Student: One phenylalanine on the target, set in a helix, lies beneath this antibody's heavy chain. The target is 50S ribosomal protein L7/L12 from a Clostridiaceae bacterium, and the binder is an Fv with a heavy-chain and a light-chain. Here are the sequences, each chain numbered sequentially.
Target: MSRQQKAAAANRNVYVEKESAESGMEKATLLKSGDNKIHVIKVIREFLGCGLKEAKDLVDNTPSVIKENISMKDALAIKAELEGLGATVEINKV
Starting design: VH: QVQLQQSGAELVRPGTSVKISCKASGYNFTKQQMGWVKQRPGHGLEWIGDISIRFNIINYNEKFKGKATLTADTSSSTAYMQLSSLTSEDSAVYFCATTVGGERYWGQGTTLTVSS VL: DIQMTQSSSSFSVSLGDRTTITCKASEDIDNQLAWFQQKPGNAPRLLISGASTLQTGVPSRFSGSGSGKDYTLSITSLQTEDVATYYCQQLYSLPFTFGGGTKLEIK

In silico complex, binder last:
């Protein structure tokens, strides 16, 4: 395989993995809420579109599943926001 | 200025489907949720569901699962609600609504009449 | 589902009077309650959020109170433009249910 053919094959593999992640194969789990629970609750409410009860339950009962069957893009986005507030988030394939 | 402009009134036959649009302007469409509410005369207000535009996360009232399908098109800043297998029970005014800066904004309502 | 009960479907009240509209939740909703006003032919209008927070542009004669399961919308010095139907909605837990509405009429 030429260098160019290897790059094209690698690009196709990256694209296939990206499509799979975007098709909702990921699970985001809140492992630890951290010290900023009020803001973590707010971020989870905005992410899920849920009520206070649902978000508080996730934050108060860690480890808790935030959402299953989401894209890697969305899982990484919520992980970055929550970890910026001091939480710990794990992403696994479902 | 935040505005939600809904599509016009619909008169349709039972067993068909309809797609109601809600075009948003005056705010960052992708950063907010869009909710949908049904109002029948004498039945008050019913929450149908909402869609988180940024993440395409949808919550349905169980009563409306299989009846309503919520979608959004970020390129046109438009949210949609499709209602399927229409019956006379679906005749109502339907509203879209969002919250921006702690203020609630509503579409003008879309009247759906399902008539045989 | 959390059931929201507005005990009166309608009231007749006199101009200038104080009136109250009640809303009872089937479980504690931690002040996650909104009040809406709706006039015929119009979309609902948010009056009160978080049980007691008055929204911008809503007259100060409107106020909200309550906690737990029991919530009240108060209107002091009733005006003609206050003739409407009033709904509560809980935002504590999905699905976000509404009360059945309370229609105010002038005697």
């Amino acid at each position: 395989m030429s260098r160019q053919q290897k790059a094209a094959a690698a690009n196709r593999n990256v694209y296939v993995e990206k499509e799979s992640a975007e098709s909702g194969m990921e699970k985001a789990t809140l492992l630890k809420s951290g010290d900023n629970k009020i803001h973590v609750i707010k971020v989870i409410r905005e992410f899920l579109g849920c009520g206070l009860k649902e978000a508080k339950d996730l934050v108060d009962n860690t480890p808790s599943v935030i959402k299953e069957n989401i894209s890697m893009k969305d899982a990484l986005a919520i992980k970055a926001e929550l970890e910026g507030l001091g939480a710990t988030v794990e992403i696994n394939k479902v | 200025q935040v505005q939600l402009q809904q599509s016009g009134a619909e008169l349709v036959r039972p067993g068909t489907s309809v797609k109601i649009s809600c075009k948003a302007s005056g705010y960052n469409f992708t950063k907010q949720q869009m909710g949908w509410v049904k109002q029948r005369p004498g039945h008050g207000l019913e929450w149908i569901g909402d869609i988180s535009i940024r993440f395409n996360i949808i919550n349905y009232n169980e009563k409306f699962k299989g009846k309503a399908t919520l979608t959004a098109d970020t390129s046109s800043s438009t949210a949609y609600m499709q209602l399927s297998s229409l019956t006379s029970e679906d005749s109502a005014v339907y509203f879209c609504a969002t919250t921006v800066g702690g203020e609630r904004y509503w579409g003008q309502g879309t009247t759906l009449t399902v008539s045989s | 589902d959390i059931q929201m009960t507005q005990s009166s479907s309608s009231f007749s009240v006199s101009l200038g009077d104080r009136t109250t509209i009640t809303c009872k939740a089937s479980e504690d909703i931690d002040n996650q309650l909104a009040w809406f006003q709706q006039k015929p032919g119009n979309a609902p209008r948010l009056l009160i959020s978080g049980a007691s927070t008055l929204q911008t542009g809503v007259p100060s004669r409107f106020s909200g109170s309550g906690s737990g399961k029991d919530y009240t919308l108060s209107i002091t010095s009733l005006q003609t433009e206050d003739v409407a139907t009033y709904y509560c909605q809980q935002l504590y837990s999905l699905p976000f249910t509404f009360g059945g509405g309370t229609k105010l009429e002038i005697k």
What surrounds that phenylalanine?

Tutor: It is F47 of the target. Heavy-chain F55 and I57, both in CDR-H2, cover it, and the side chain of heavy-chain N59 hydrogen-bonds to the backbone of target L48 and G49. The light-chain works next door: L91 makes a backbone hydrogen bond to target R45, Y92 pairs through its backbone with L52 and K53, S93 bonds to E54, and F96 lies against C50 and G51. All structures and binding effects here are computed, not measured, and may be wrong.

Student: After the heavy-chain D50T and light-chain Y92L/S93T mutations, in CDR-H2 and CDR-L3, is predicted binding going down?

Tutor: Yes, it goes down, so the working design stays as it was. Heavy-chain D50 only grazed target G49, and T50 loses even that. Light-chain L92 and T93 keep their predecessors' contacts with L52, K53 and E54. Nearby, though, light-chain Q32 and L91 lose their bonds to R45, which may explain the drop. No single mutation can be blamed.

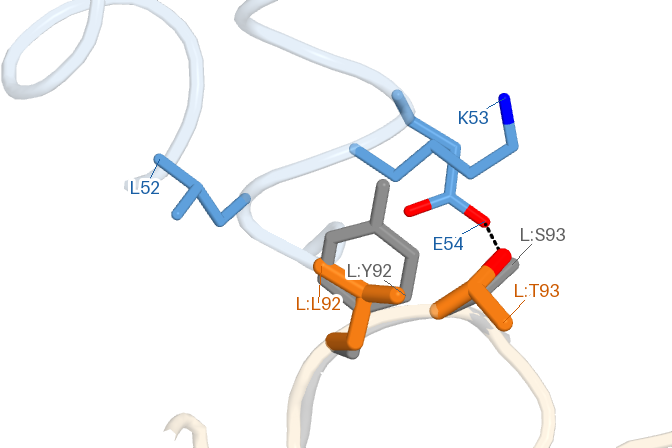
Light-chain Y92L/S93T near target L52, K53 and E54, with old side chains gray, new ones orange and target residues blue. Only one of the repeated predictions is pictured each time, with dashes for its possible hydrogen bonds; only those that persist from model to model count as bonds in the text.

Student: Suppose the working design acquires F55V/N59W in heavy-chain CDR-H2 and L91R in light-chain CDR-L3. Which direction would binding move?

Tutor: Downward, and by a lot, in the prediction; the working design is kept. The model finds no docking arrangement it trusts, so there are no new contacts to read. Heavy-chain F55 had covered F47 and D74, and N59 had held the L48 and G49 backbone. Light-chain L91R also puts a positive charge close to target R45, where repulsion is a plausible part of the problem.

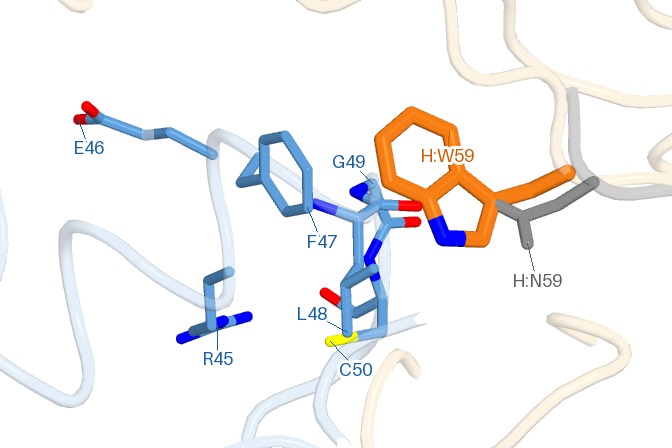
Heavy-chain N59W laid onto the earlier design's pose, with target R45, E46, F47, L48, G49 and C50.

Student: Is the candidate with heavy-chain S52D and light-chain S93R a stronger binder?

Tutor: No, it is predicted to be a much weaker one, and the working design is unchanged. Again no reliable pose emerges. Heavy-chain S52, in CDR-H2, had brushed E46 and F47; light-chain S93, in CDR-L3, had touched K53 and bonded to E54. An aspartate near E46 and an arginine near K53 each set like charges close together, a possible reason, but the two aren't separated.

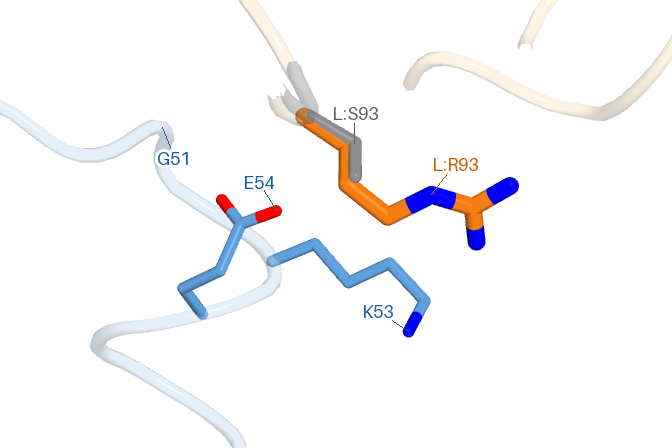
Light-chain S93R laid onto the earlier design's pose, with target G51, K53 and E54.

Student: With light-chain D30I/L91G/L94V, spanning CDR-L1 and CDR-L3, does modelled binding go down?

Tutor: Yes, it goes down sharply, and the working design stands. The whole pose shifts, and none of the three new residues holds a lasting contact. Gone are D30's contact with target L52, L91's backbone bond to R45, and L94's backbone bond to E54 and its cover over C50. Each replacement at 91 and 94 is smaller, which may loosen the fit, but the trio can't be untangled.

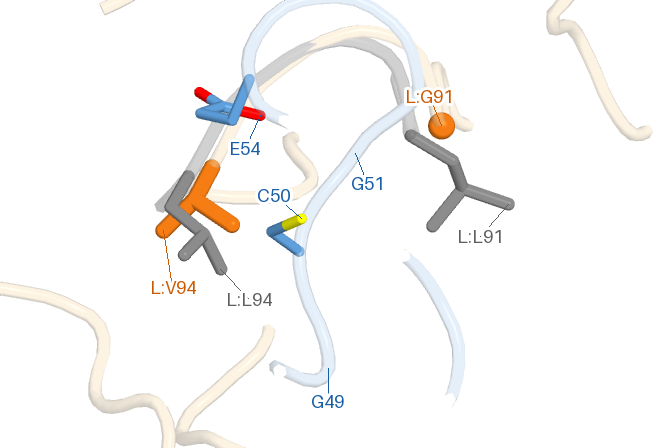
Light-chain L94V and L91G beside target G49, C50, G51 and E54.

Student: In a hypothetical where the working design takes on just light-chain L91G/Y92L, where would binding head?

Tutor: Far downward, by the prediction, so nothing is carried forward. Light-chain L92 keeps the backbone pairing with L52 and K53 but now rests only on K53. G91 merely skims R45, G51 and L52, without the old backbone bond to R45. Heavy-chain F55 gains contact with A77, evidently not enough to compensate. Losing side-chain bulk at both positions probably hurts.

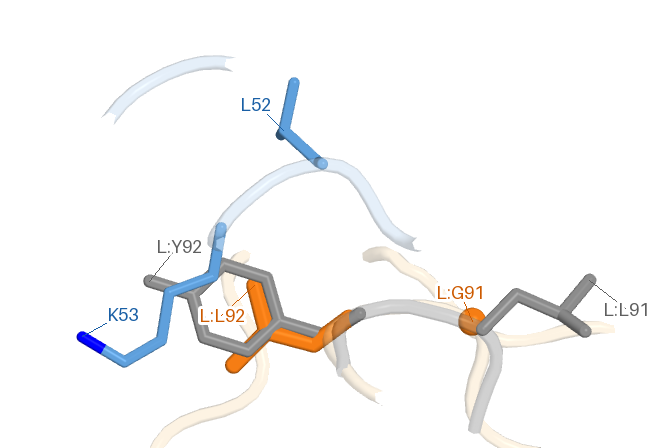
Light-chain Y92L and L91G near target L52 and K53.

Student: Is the heavy-chain M34I/I57V variant, changed in CDR-H1 and CDR-H2, a stronger binder?

Tutor: No, it's a weaker binder in the prediction, and the working design remains. Residue 34 doesn't touch the target before or after. At 57, valine still meets L48 and picks up K67 but lets go of F47, perhaps because it is smaller than isoleucine. Heavy-chain Q33 also loses its bond to the E46 backbone. M34I could still contribute indirectly.

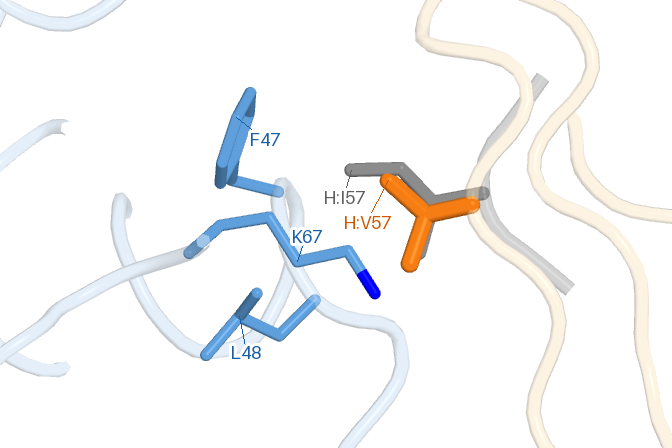
Heavy-chain I57V with target F47, L48 and K67.

Student: After heavy-chain G101S in CDR-H3 and light-chain D30E in CDR-L1, is expected binding going down?

Tutor: No, it goes up instead, and both mutations join the working design. Light-chain E30 still rests against target L52 and adds a salt bridge with K56. Glutamate is longer than aspartate, so it may reach that lysine better. Heavy-chain S101, like G101, has no contact with the target, so its share is unknown.

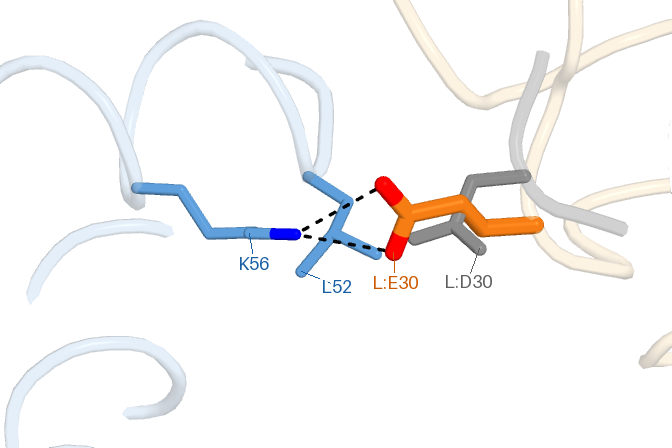
Light-chain D30E with target L52 and K56.

Student: If the working design acquires heavy-chain R54I/N59Q in CDR-H2 and light-chain L94I in CDR-L3, which way would binding move?

Tutor: Probably nowhere; the prediction is flat, and the working design isn't replaced. Heavy-chain I54 still skims D74 but no longer A77. Q59 keeps the bond to the L48 backbone and trades the one to G49 for simple contact. Light-chain I94 keeps its backbone bond to E54 while losing its cover over C50. Most of the polar links survive, which may be why little changes.

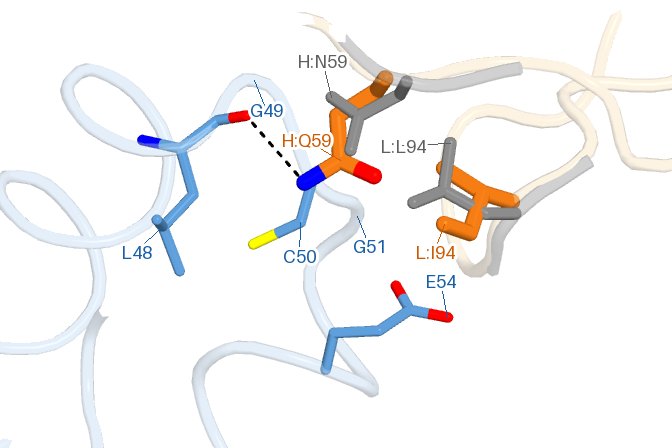
Light-chain L94I and heavy-chain N59Q with target L48, G49, C50, G51 and E54.

Student: Is the variant with heavy-chain I57T and light-chain L91M a stronger binder?

Tutor: No, it's predicted to be weaker, and the working design is kept. The contacts don't explain this. Heavy-chain T57 gives up its cover on F47 but gains hydrogen bonds to the F47 backbone and to K67, while R54 gains a salt bridge with E81. Light-chain M91 keeps the backbone bond to R45. Heavy-chain F55 swaps D74 for E46.

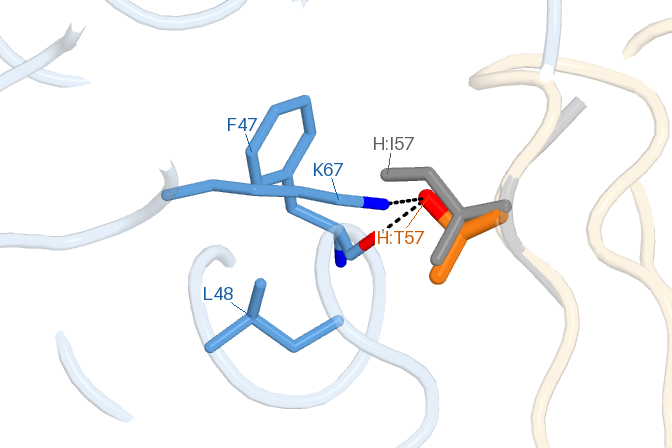
Heavy-chain I57T, with the old binder laid onto the new pose, near target F47, L48 and K67.

Student: With heavy-chain F55R in CDR-H2 and light-chain S93K in CDR-L3, is predicted binding going down?

Tutor: Yes, a long way down, and neither mutation is kept. The model can't place this candidate with confidence. Arginine might be expected to like D74, but it is a poor substitute for an aromatic ring over F47. Light-chain K93 also brings a positive charge toward K53. Either could be at fault.

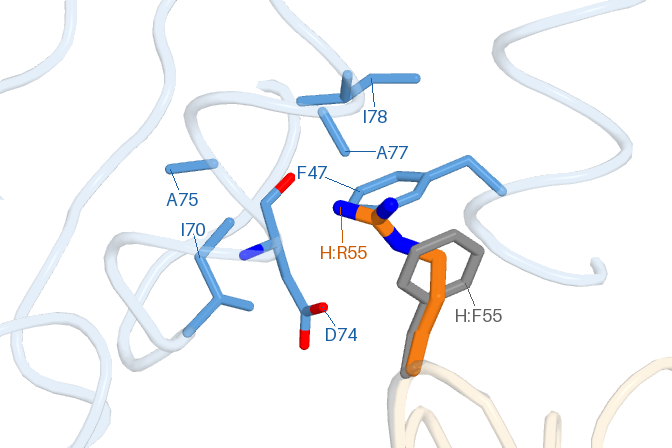
Heavy-chain F55R laid onto the earlier design's pose, with target F47, I70, D74, A75, A77 and I78.

Student: And where would binding move if the working design acquires heavy-chain R104Y in CDR-H3 and light-chain Q32E in CDR-L1?

Tutor: Upward, according to the prediction, and both are carried forward. Light-chain Q32 had hydrogen-bonded to target R45; E32 forms a salt bridge with it and still lies against L52. Opposite charges plausibly strengthen that link. Heavy-chain residue 104 touches nothing on the target in either form, so its role is unclear.

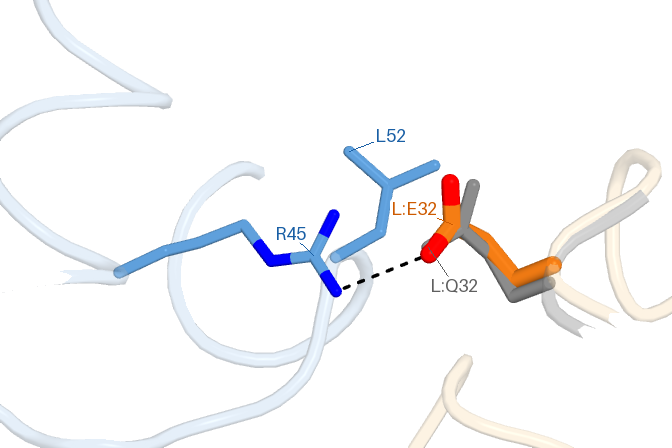
Light-chain Q32E with target R45 and L52.

Student: Is the heavy-chain Q32L/S52A/I57T candidate, with changes in CDR-H1 and CDR-H2, a stronger binder?

Tutor: Yes, stronger in the prediction, and all three enter the working design. A52 now rests on L48. T57 exchanges its cover on F47 for bonds to the F47 backbone and K67. Around them, D50 meets G49, R54 forms a salt bridge with E81, and F55 reaches K67. L32 has no target contact. The added polar links may help, but I57T fell short in other company, so it can't take the credit alone.

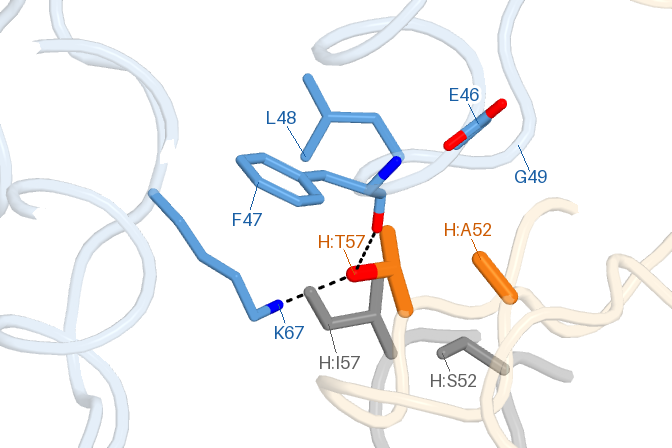
Heavy-chain I57T and S52A with target E46, F47, L48, G49 and K67.

Student: After heavy-chain F55G in CDR-H2 and light-chain L91F/Y92P in CDR-L3, does modelled binding go down?

Tutor: Yes, it drops heavily, and the working design is retained. No dependable pose is found. Heavy-chain F55 had been spread over F47, K67, D74, A77 and I78, and glycine has no side chain to cover any of them, a likely contributor. Light-chain Y92's pairing with L52 and K53 was also put at risk, so the blame is shared.

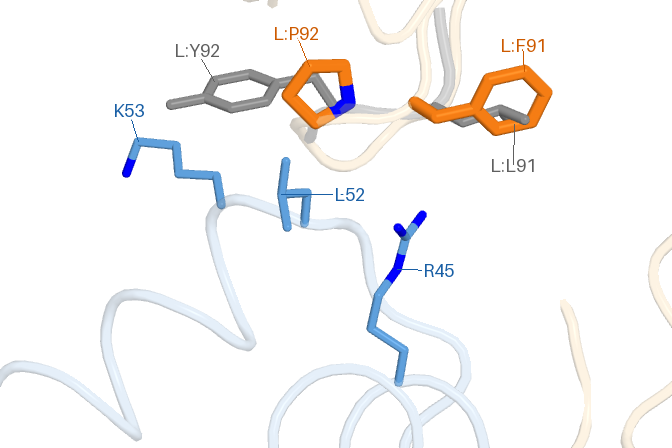
Light-chain Y92P and L91F laid onto the earlier design's pose, with target R45, L52 and K53.

Student: In a hypothetical where the working design acquires light-chain E32Q/S93I/F96L, which direction would binding take?

Tutor: Steeply downward, by the prediction; the working design holds. The pose shifts. Q32 keeps L52 but loses R45, I93 keeps K53 but loses its bond to E54, and L96 no longer reaches C50 or G51. Isoleucine can't replace serine's polar side-chain bond, and the other losses may matter as much.

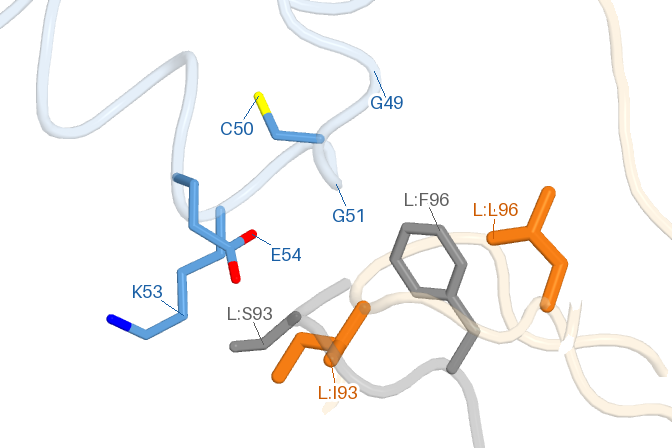
Light-chain S93I and F96L with target G49, C50, G51, K53 and E54.

Student: Is the heavy-chain Q33I/T57V variant, in CDR-H1 and CDR-H2, a stronger binder?

Tutor: No, it is predicted to bind about as well, so the working design doesn't change. I33 loses the bond to the E46 backbone but sits against E46 and G49. V57 loses both hydrogen bonds yet still touches L48 and K67. Greasy contact may be making up for the lost polar links.

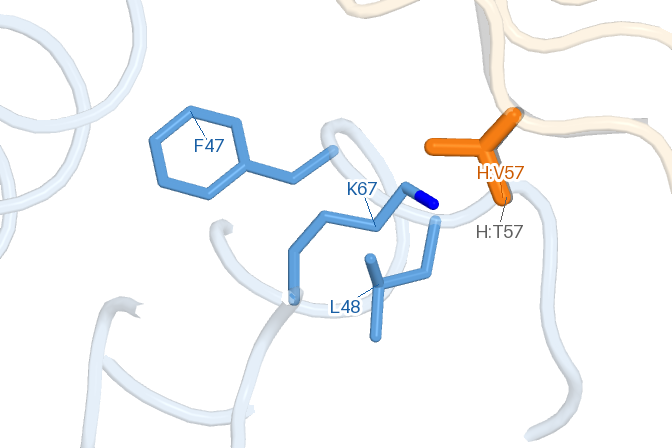
Heavy-chain T57V with target F47, L48 and K67.

Student: With heavy-chain R54K in CDR-H2 and light-chain E32Q in CDR-L1, is expected binding going down?

Tutor: Yes, it goes down, and the working design stays put. Heavy-chain K54 only skims D74 and E81, where R54 had a salt bridge with E81. Light-chain Q32 keeps a hydrogen bond to R45 and its contact with L52, but glutamine is neutral, so the charge attraction is gone. Two salt bridges lost together is a reasonable explanation; their separate weights are unknown.

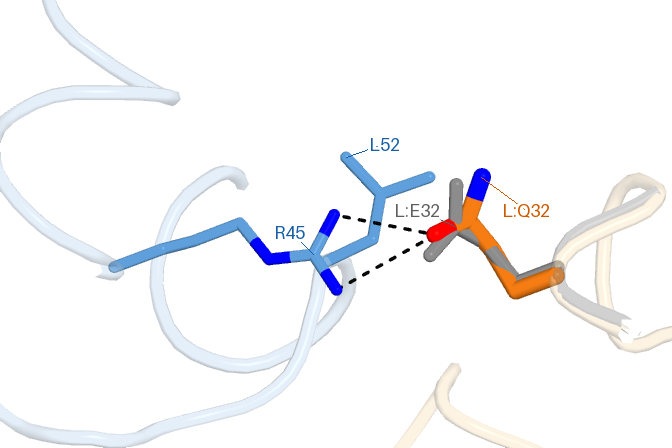
Light-chain E32Q with target R45 and L52.

Student: If the working design gains heavy-chain N59G in CDR-H2 and light-chain Y92D in CDR-L3, where does binding go?

Tutor: Far down, in the prediction, and neither is adopted. G59 has no side chain to bond with the L48 and G49 backbone. Light-chain D92 keeps the backbone pairing with L52 and K53 but not the tyrosine's broad contact. Heavy-chain D50, A52 and F55 also lose contacts with G49, L48 and K67. A new salt bridge from R54 to E46 doesn't rescue it.

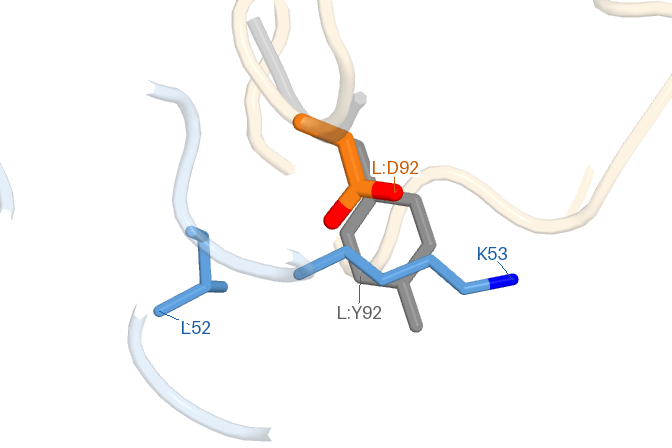
Light-chain Y92D with target L52 and K53.

Student: Is the variant with heavy-chain D50G and light-chain L91F/F96I a stronger binder?

Tutor: No, it's predicted to be about equal, and the working design stays. Heavy-chain G50 loses G49, and light-chain I96 loses C50 and G51. But F91 keeps the backbone bond to R45 and now covers C50 and G51 itself, so one aromatic ring may be standing in for the other.

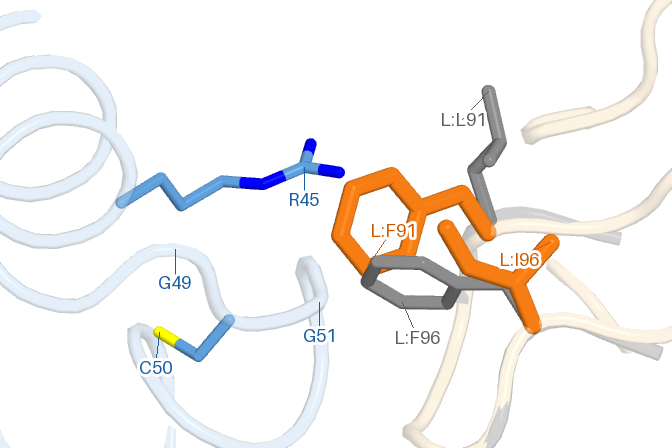
Light-chain L91F and F96I with target R45, G49, C50 and G51.

Student: Which design is the overall best, then?

Tutor: The one carrying heavy-chain Q32L/S52A/I57T/G101S/R104Y and light-chain D30E/Q32E. It is predicted to bind far better than the start.
Final design: VH: QVQLQQSGAELVRPGTSVKISCKASGYNFTKLQMGWVKQRPGHGLEWIGDIAIRFNTINYNEKFKGKATLTADTSSSTAYMQLSSLTSEDSAVYFCATTVSGEYYWGQGTTLTVSS VL: DIQMTQSSSSFSVSLGDRTTITCKASEDIENELAWFQQKPGNAPRLLISGASTLQTGVPSRFSGSGSGKDYTLSITSLQTEDVATYYCQQLYSLPFTFGGGTKLEIK

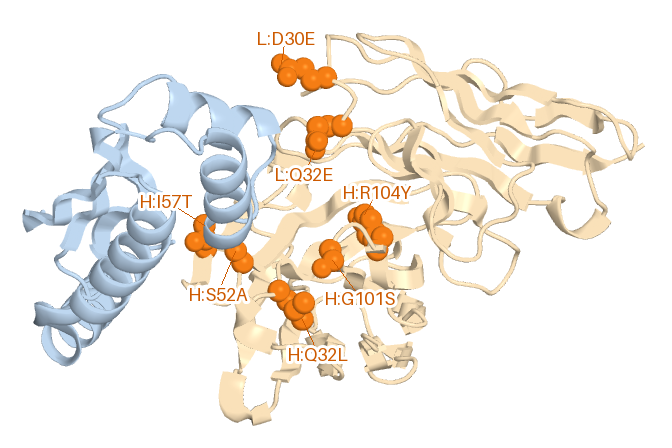
The whole final complex, target pale blue and binder pale orange, with side chains that differ from the start as orange spheres.

Student: What does this target want from a binder?

Tutor: The predictions favor a large aromatic at heavy-chain 55, over F47; valine, arginine and glycine there all came with large falls, though never alone. At heavy-chain 59 they favor a polar side chain that can bond to the L48 and G49 backbone: asparagine or glutamine, not tryptophan or glycine. Heavy-chain 57 is more forgiving, with threonine and valine each doing better in some company than in others.

On the light-chain, acids suit positions 30 and 32, facing K56 and R45. Tyrosine at 92 and serine at 93 look worth keeping, since every candidate that changed either one fell. Position 91 should keep its backbone bond to R45 and some bulk; leucine works, and phenylalanine held level once. An aromatic at 91 or 96 seems useful over C50 and G51.

Avoid adding positive charge at light-chain 91 or 93, near R45 and K53, and avoid glycine at 91. Most of these mutations were tried in groups, so treat each lesson as a lead to test singly.